# Substitutions in a nanobody against an Asp23/Gls24 family protein

The target is an Asp23/Gls24 family envelope stress response protein from Chloroflexota.

Target sequence: MAQSSVTISPDVVRTIVRNTVLAMPSVRGLVDHTRTLRPRDSYKGIQISMDGDDVRVELHLTAAQDVSLVELGRAVQSEVQQAVREILGLRVSAVDVYFEDVTA

Starting nanobody, numbered sequentially along the chain: QVQLQESGGGLVQSGGSLRLSCAASRNLLEFDIIGWYRQAPGNQRELVASIFSGGSIYYVDSVKGRFTISRDIAENTVYLQMNSLNPEDTAVYYCKGLRLKPRSLDQYWGKGTQVTVSS

Predicted starting complex, target first:
């Protein structure tokens, strides 16, 4: 594994992603998807996978009512990709977004 | 008011060195991440190096081995030592502080300092 070429931990990536998505008005929250999440990856609704400088993100969210989930999902993908690249210098190869519920 | 002010830019010959300073108006440890960014004419602003509140450091590949980020917490100042400069390093260099809040990413940018590397 090419681990020594990257000093940024998954916990840092997860914090950036969490704060990014929760800052979006139409994102109401993150959802605990499964109890099989590893403890160090245990931010509710966020799973991070890293291979060197390449990052994959899986998100489980609740959305506001009366929004297009397709458009919101694309906006979430764009905001996460931009934040991780701009703040951390990492490449994001995937942002998988699952909307688990819609709330007011 | 949180303010960041860069200094130390200038004109230098290829192969030369400069040290940039970023003075903060508040305790540096109030920022979760402090980074140096640069923007050449016609390009997007890009990350160069960052230092996390816990002391971890990240460099982009193009500057590894040539640039060193450091900080002096007592002086509320972050530094970027730039060695072995080449003309491709010519840009306006910005300091940015990032505060992570429960529902926001608060970003604080300095005004920038010009670095020009002549051939």
């Amino acid at each position: 594994m090419a681990q020594s070429s990257v000093t940024i931990s998954p916990d840092v990536v997860r914090t950036i992603v969490r704060n990014t998505v929760l800052a979006m008005p139409s994102v109401r929250g993150l959802v605990d998807h499964t109890r099989t999440l590893r403890p160090r990856d245990s931010y509710k609704g966020i799973q991070i996978s890293m291979d060197g400088d390449d990052v994959r993100v899986e998100l489980h969210l609740t959305a506001a009512q009366d929004v297009s989930l397709v458009e919101l999902g694309r906006a979430v993908q764009s905001e996460v990709q931009q934040a991780v690249r701009e703040i951390l210098g990492l490449r994001v190869s995937a942002v998988d977004v699952y909307f688990e519920d819609v709330t007011a | 008011q949180v303010q960041l002010q860069e200094s130390g830019g200038g004109l230098v010959q290829s192969g030369g060195s400069l040290r940039l300073s970023c003075a903060a108006s508040r305790n540096l440890l109030e920022f979760d991440i402090i980074g140096w960014y640069r923007q050449a004419p016609g390009n997007q602003r890009e990350l160069v190096a960052s230092i996390f509140s816990g002391g971890s450091i990240y460099y982009v590949d193009s500057v590894k081995g040539r640039f060193t980020i450091s900080r002096d917490i007592a002086e509320n100042t972050v530094y970027l030592q730039m060695n072995s400069l080449n003309p491709e390093d010519t840009a306006v260099y910005y300091c940015k502080g990032l505060r992570l809040k429960p529902r926001s990413l608060d970003q604080y940018w300095g005004k920038g300092t010009q670095v020009t590397v002549s051939s």

All structures and effects on binding described here are computed by a structure prediction model, not measured in a laboratory.

1. Tyr58Arg increases predicted affinity over the starting design. In CDR2, the tyrosine packs against target Ile8, Leu88 and Gly89 and hydrogen-bonds to the Gly89 backbone. Arginine keeps the Ile8 contact, bonds to the Leu88 backbone instead and forms a salt bridge with target Asp53, which no longer lies close to the like-charged binder Asp61. Better charge pairing probably explains the gain. This mutant becomes the reference, the best design so far, on which further substitutions are made.

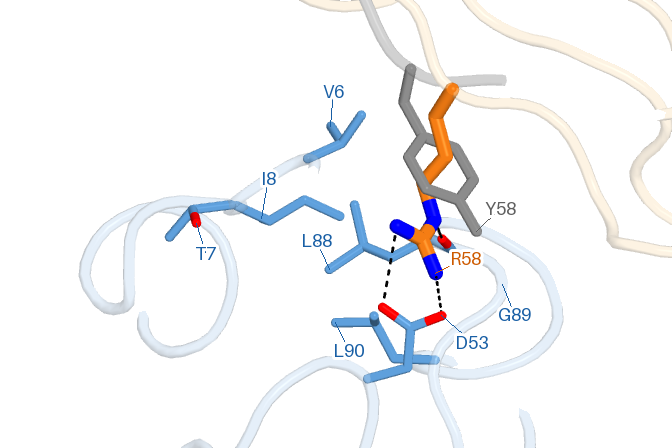
Tyr58Arg near target Ile8, Asp53 and Leu88, with the old side chain gray, the new one orange and target residues blue. The close-ups each come from a single predicted structure, whose polar contacts are dashed; the discussion ignores those that don't recur across predictions.

2. Ser104Gly comes out behind the reference in the prediction. The backbone of this CDR3 serine hydrogen-bonds to target Asn19, whereas glycine only grazes it. Glycine has the same backbone groups, so the contacts leave the loss of the bond unexplained.

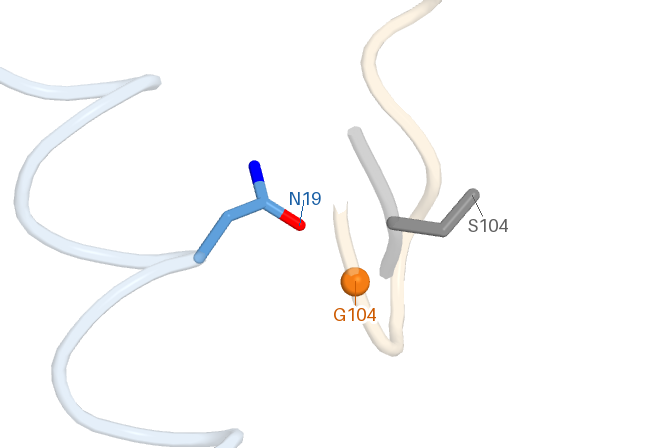
Ser104Gly beside target Asn19.

3. Arg58Lys + Lys101Val is predicted to be about neutral, and the reference stands. Lys58 preserves the packing on target Ile8 and the Asp53 salt bridge, trading the Leu88 backbone bond for contact with Gly89. In CDR3, position 101 bonds to target Asn19 through its backbone, which valine does too.

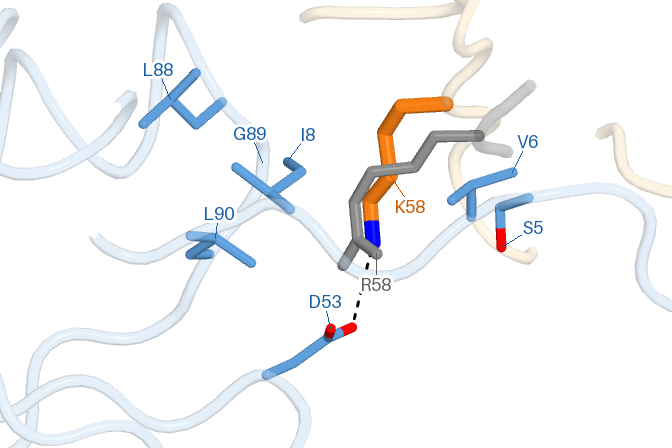
Arg58Lys near target Ile8, Asp53 and Gly89.

4. Leu100Ile is far inferior by the score. The CDR3 leucine rests on Thr15 and Ile16 in a target helix, but the mutant cannot be placed reliably on the target. There are thus no new contacts to explain so large an effect from so modest a change.

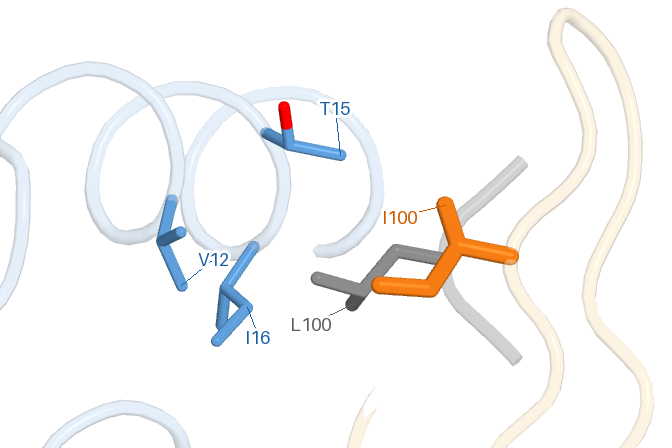
Leu100Ile, superimposed on the reference pose, near target Val12, Thr15 and Ile16.

5. Phe52Met + Leu105Ile is much less likely to bind, by the model. In the reference, Phe52 of CDR2 covers target Ile8 and Leu88, and Leu105 of CDR3 lies against Ile16 and Asn19. No dependable binding geometry emerges for the mutant. Reshaping either hydrophobic contact could be responsible.

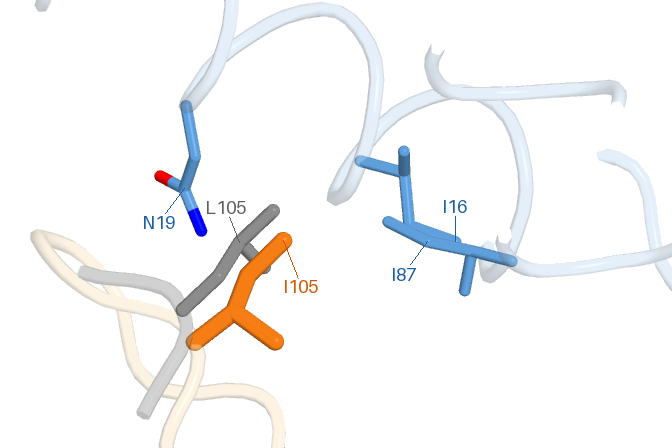
Leu105Ile near target Ile16, Asn19 and Ile87.

6. Ile57Thr + Gln107Arg comes out ahead in the prediction and becomes the reference. Neither original residue touches the target consistently. Thr57 in CDR2 now brushes target Ser4, Ser5 and Val6, while Arg107 in CDR3 packs against target Glu86 and forms a salt bridge with it. Binder Leu98 and Arg103 also gain packing on target Ile87 and Leu22, respectively. The salt bridge is a plausible contributor, although this pair does not isolate it.

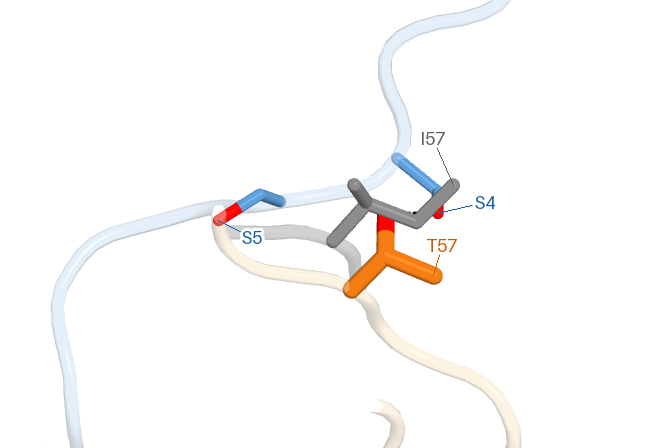
Ile57Thr beside target Ser4 and Ser5.

7. With Ser104Asn + Arg107Asn, predicted affinity decreases. Asn104 maintains the backbone bond to target Asn19, but the short, uncharged Asn107 loses hold of target Glu86, and framework Tyr37 stops packing on that glutamate. The contacts point toward position 107, without excluding an effect at 104.

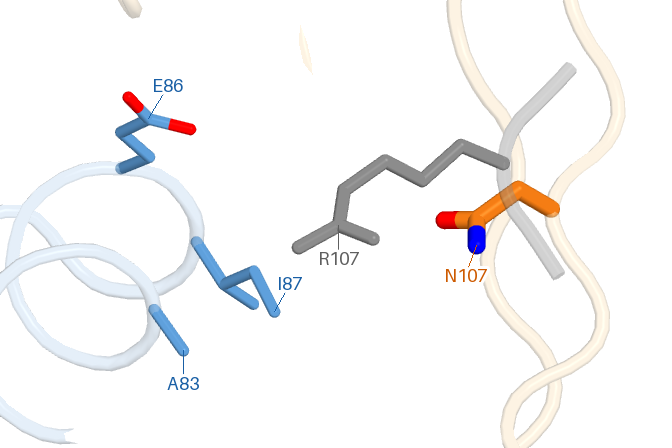
Arg107Asn near target Ala83, Glu86 and Ile87.

8. Arg58Lys, now alone, is roughly level by the score, so arginine stays. Lysine again packs on target Ile8 and pairs with Asp53, without the bond to the Leu88 backbone. A long, positive side chain appears to matter more here than that hydrogen bond.

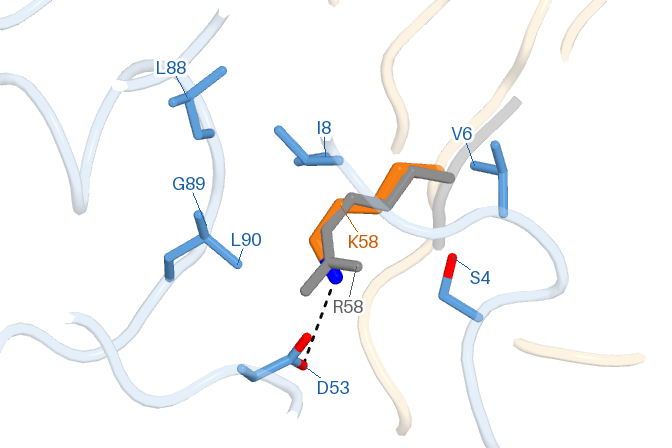
Arg58Lys near target Ile8, Asp53 and Leu88.

9. Arg103Glu is predicted to be strongly deleterious. The CDR3 arginine packs on target Leu22 and donates a hydrogen bond to its backbone. Glutamate, not a donor, forms a salt bridge with target Arg18 instead. Binder Leu100 also loses target Thr15, and binder Arg107 its salt bridge with Glu86. The new charge pair apparently cannot make up for these losses.

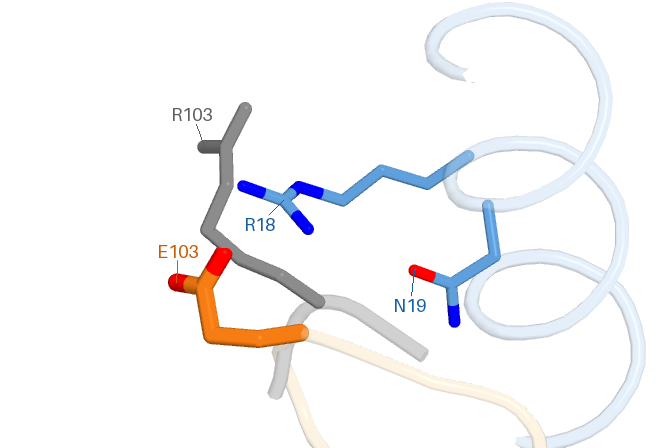
Arg103Glu near target Arg18 and Asn19, with the reference binder superimposed on the new pose.

10. Arg107Lys is inferior by the score. Despite its charge, lysine makes no lasting contact with target Glu86, and binder Tyr37 again loses its packing there. This site probably needs the reach and the flat guanidinium group of arginine.

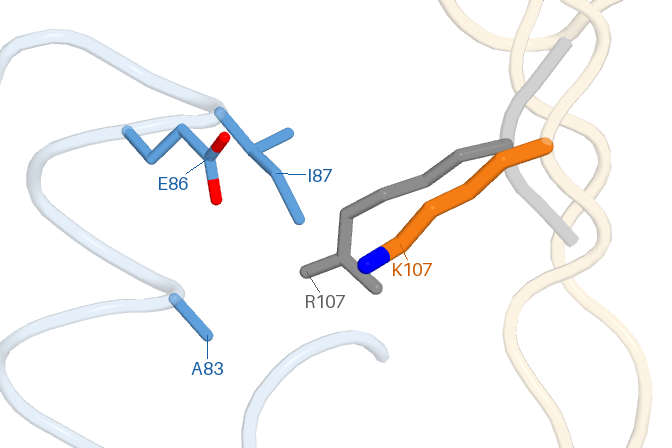
Arg107Lys near target Ala83, Glu86 and Ile87.

11. Ile33Met + Leu105Val falls far behind in the prediction. Ile33 in CDR1 only skims target Ile87 and Leu88, while Leu105 packs on Ile16 and Asn19. The mutant's placement is uncertain. As in mutant 5, a β-branched residue at 105 may fit poorly, but a second substitution again obscures the cause.

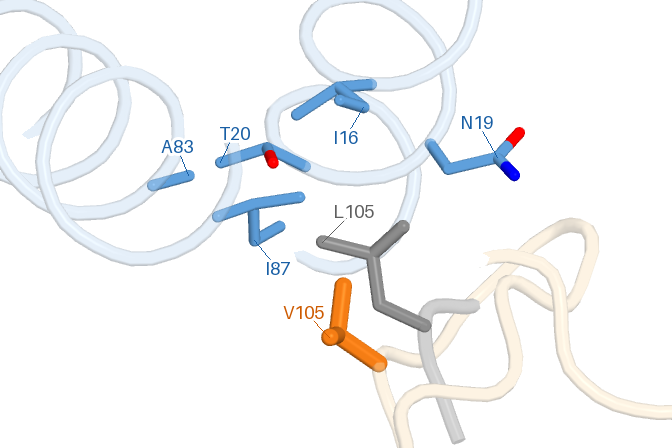
Leu105Val near target Ile16, Asn19 and Ile87.

12. For Ile33Asp + Thr57Ala, predicted affinity decreases sharply. Both original residues make only light contacts, Ile33 with target Ile87 and Leu88, and Thr57 with target Ser4 to Val6. The model finds no reliable pose. A carboxylate beside two hydrophobic side chains could be costly, but the alanine may also contribute.

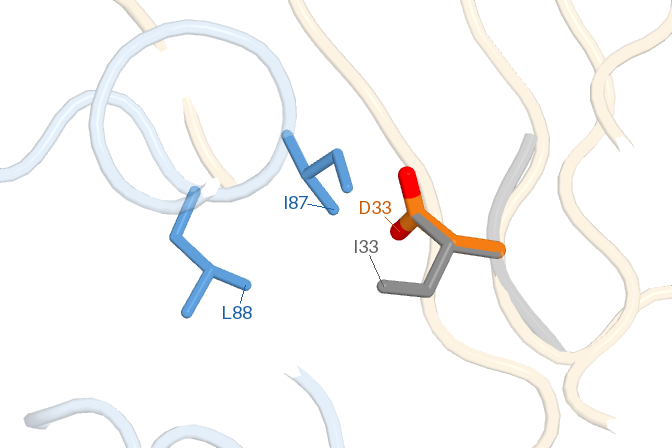
Ile33Asp, superimposed on the reference pose, near target Ile87 and Leu88.

13. By the model, Gly55Thr + Leu100Arg is far less likely to bind. Gly55 in CDR2 has no stable target contact, whereas Leu100 sits on target Thr15 and Ile16. No convincing complex results. Arginine may be ill suited to this largely nonpolar patch, or threonine may strain the CDR2 loop.

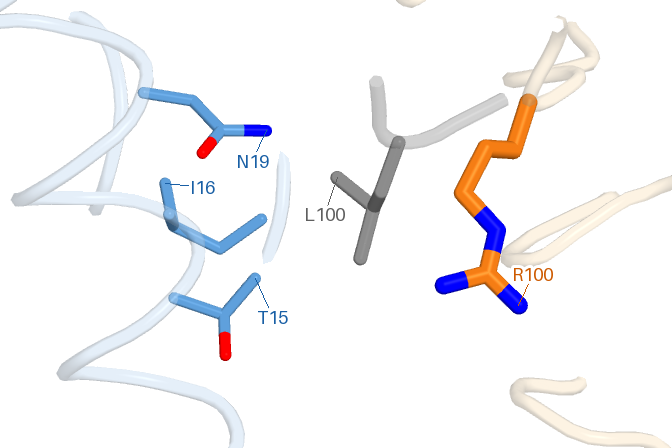
Leu100Arg, superimposed on the reference pose, near target Thr15, Ile16 and Asn19.

14. Ser104Tyr + Arg107Tyr is markedly inferior by the score. Tyr104 gives up the backbone bond to target Asn19, making only glancing contact with it and Ala23. Tyr107 packs on target Ile87 in place of the Glu86 salt bridge. The added aromatic surface seems a poor exchange for these polar interactions.

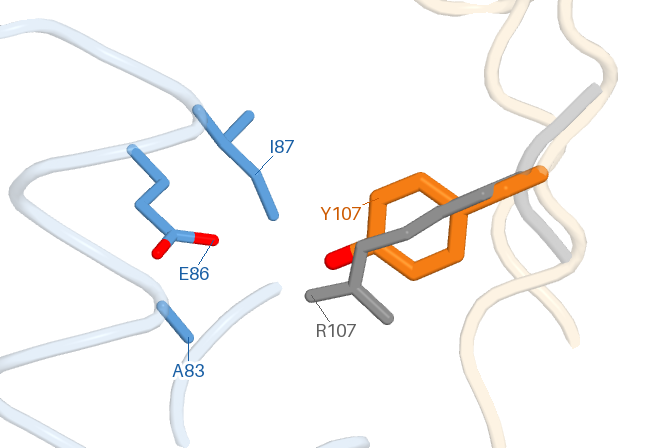
Arg107Tyr near target Ala83, Glu86 and Ile87.

15. Leu100Ile, on the present reference, is predicted to be beneficial and is carried forward. Isoleucine keeps target Thr15 but loses Ile16. The gains lie elsewhere: binder Phe52 packs on target Val6, Arg58 bonds to the Val6 backbone, and the framework Gly65 backbone bonds to target Gln3. Mutant 4 lacked Thr57 and Arg107, so the opposite outcome may reflect that background. The local contacts do not explain it.

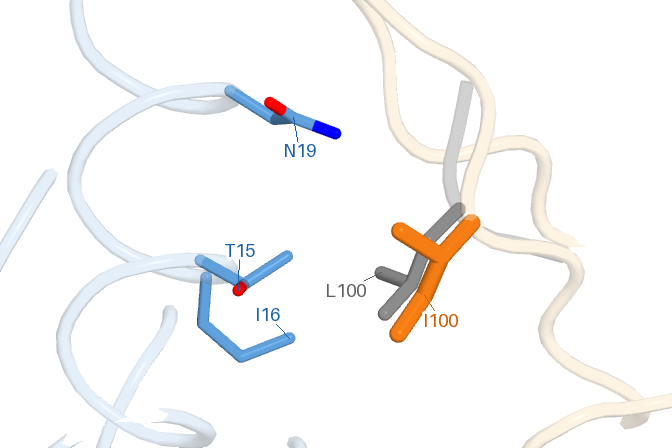
Leu100Ile near target Thr15, Ile16 and Asn19.

16. Lys101Val + Ser104Gly is superior by the score and becomes the reference. Val101 loses the backbone bond to target Asn19, but Gly104 retains its own, unlike in mutant 2. Binder Arg103 gains a main-chain hydrogen bond with the target Ala23 backbone. CDR3 may settle differently against the helix in this background, and neither substitution can be credited alone.

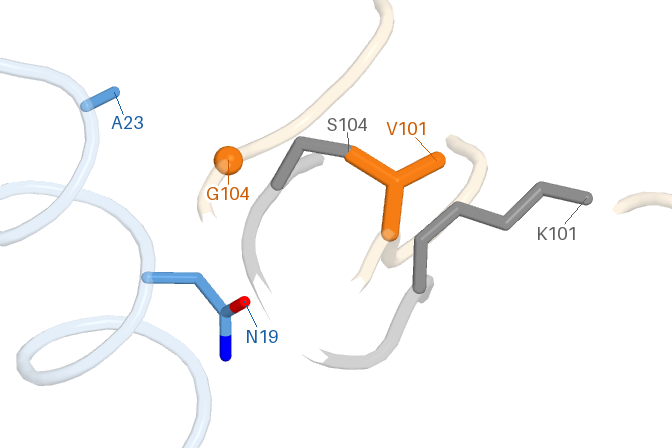
Lys101Val + Ser104Gly beside target Asn19 and Ala23.

17. Arg58Gly decreases predicted affinity. Without a side chain, the position loses the salt bridge with target Asp53, the packing on Ile8 and the bonds to the Val6 and Leu88 backbones, and merely brushes Ser5 and Val6. Binder Phe52 also loses Ile8. This supports the inferred need for a long, positive residue.

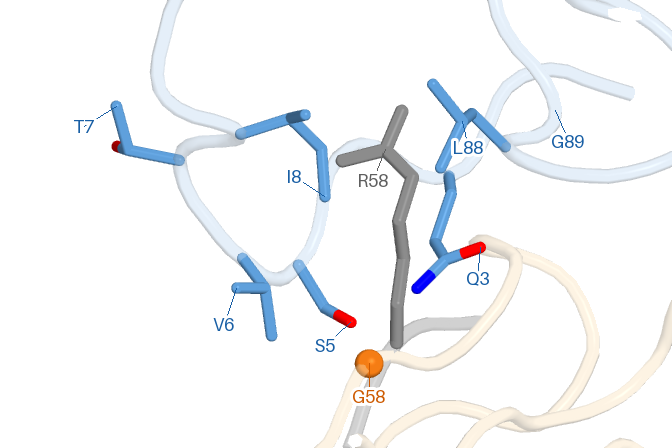
Arg58Gly near target Ser5, Val6, Ile8 and Leu88.

18. Thr57Ile + Leu105Phe comes out behind in the prediction. Ile57 keeps the main-chain bond that Thr57 now makes with target Val6. Phe105 adds target Thr20 and Ile87 to the leucine's contacts, but the backbone bonds from binder Pro102 to target Arg18 and from Arg103 to Ala23 disappear. The larger ring may displace the loop, although an effect of Ile57 is not excluded.

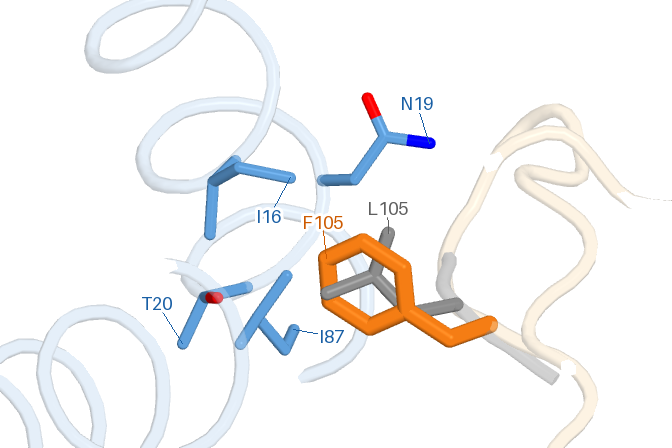
Leu105Phe near target Ile16, Asn19, Thr20 and Ile87.

19. Arg103Ser is predicted to be highly deleterious. Serine loses both the packing and the hydrogen bond at target Leu22 and only grazes Ala23. Binder Pro102 loses its bond to target Arg18, and Arg107 its packing on Glu86. Together with mutant 9, this suggests that Arg103 anchors CDR3 at the end of the target helix.

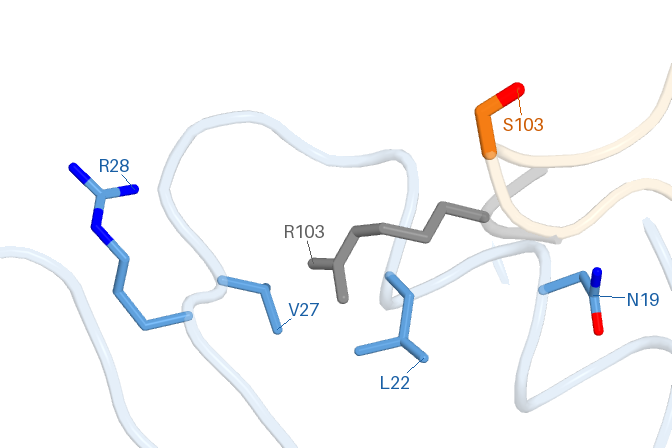
Arg103Ser near target Asn19, Leu22 and Val27.

The best design overall is mutant 16, which carries Ile57Thr + Tyr58Arg + Leu100Ile + Lys101Val + Ser104Gly + Gln107Arg. It is far superior to the starting design by the score, and its interface is predicted with confidence.

Final sequence: QVQLQESGGGLVQSGGSLRLSCAASRNLLEFDIIGWYRQAPGNQRELVASIFSGGSTRYVDSVKGRFTISRDIAENTVYLQMNSLNPEDTAVYYCKGLRIVPRGLDRYWGKGTQVTVSS

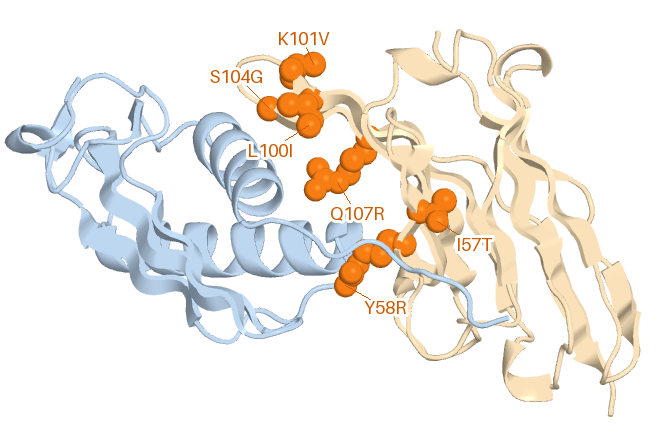
The final complex, with the target pale blue, the binder pale orange and side chains that differ from the start shown as orange spheres.

Against this target, the predictions favor three basic binder residues. Position 58 needs arginine or lysine to cross target Ile8 and pair with Asp53. Position 103 needs arginine for the side chain and backbone of target Leu22. Position 107 also needs arginine, which engages target Glu86 alongside binder Tyr37 and Lys96.

The favored design places hydrophobic residues between these anchors: Phe52 on target Val6, Ile8 and Leu88, Leu98 on Ile87, Ile100 on Thr15, and Leu105 on Ile16 and Asn19. Its backbone supplies further hydrogen bonds, from positions 57, 59, 65 and 67 to the target's N-terminal segment and from 102 to 104 to the target helix.

The predictions disfavor glycine at 58, glutamate or serine at 103, and even lysine at 107. Replacing Ile33, Phe52 or Leu105, or placing arginine at 100 or tyrosine at 104, also fares poorly, though each is tested only in a pair. Leu100Ile and Ser104Gly are favored only in some backgrounds and should be reassessed whenever other positions change.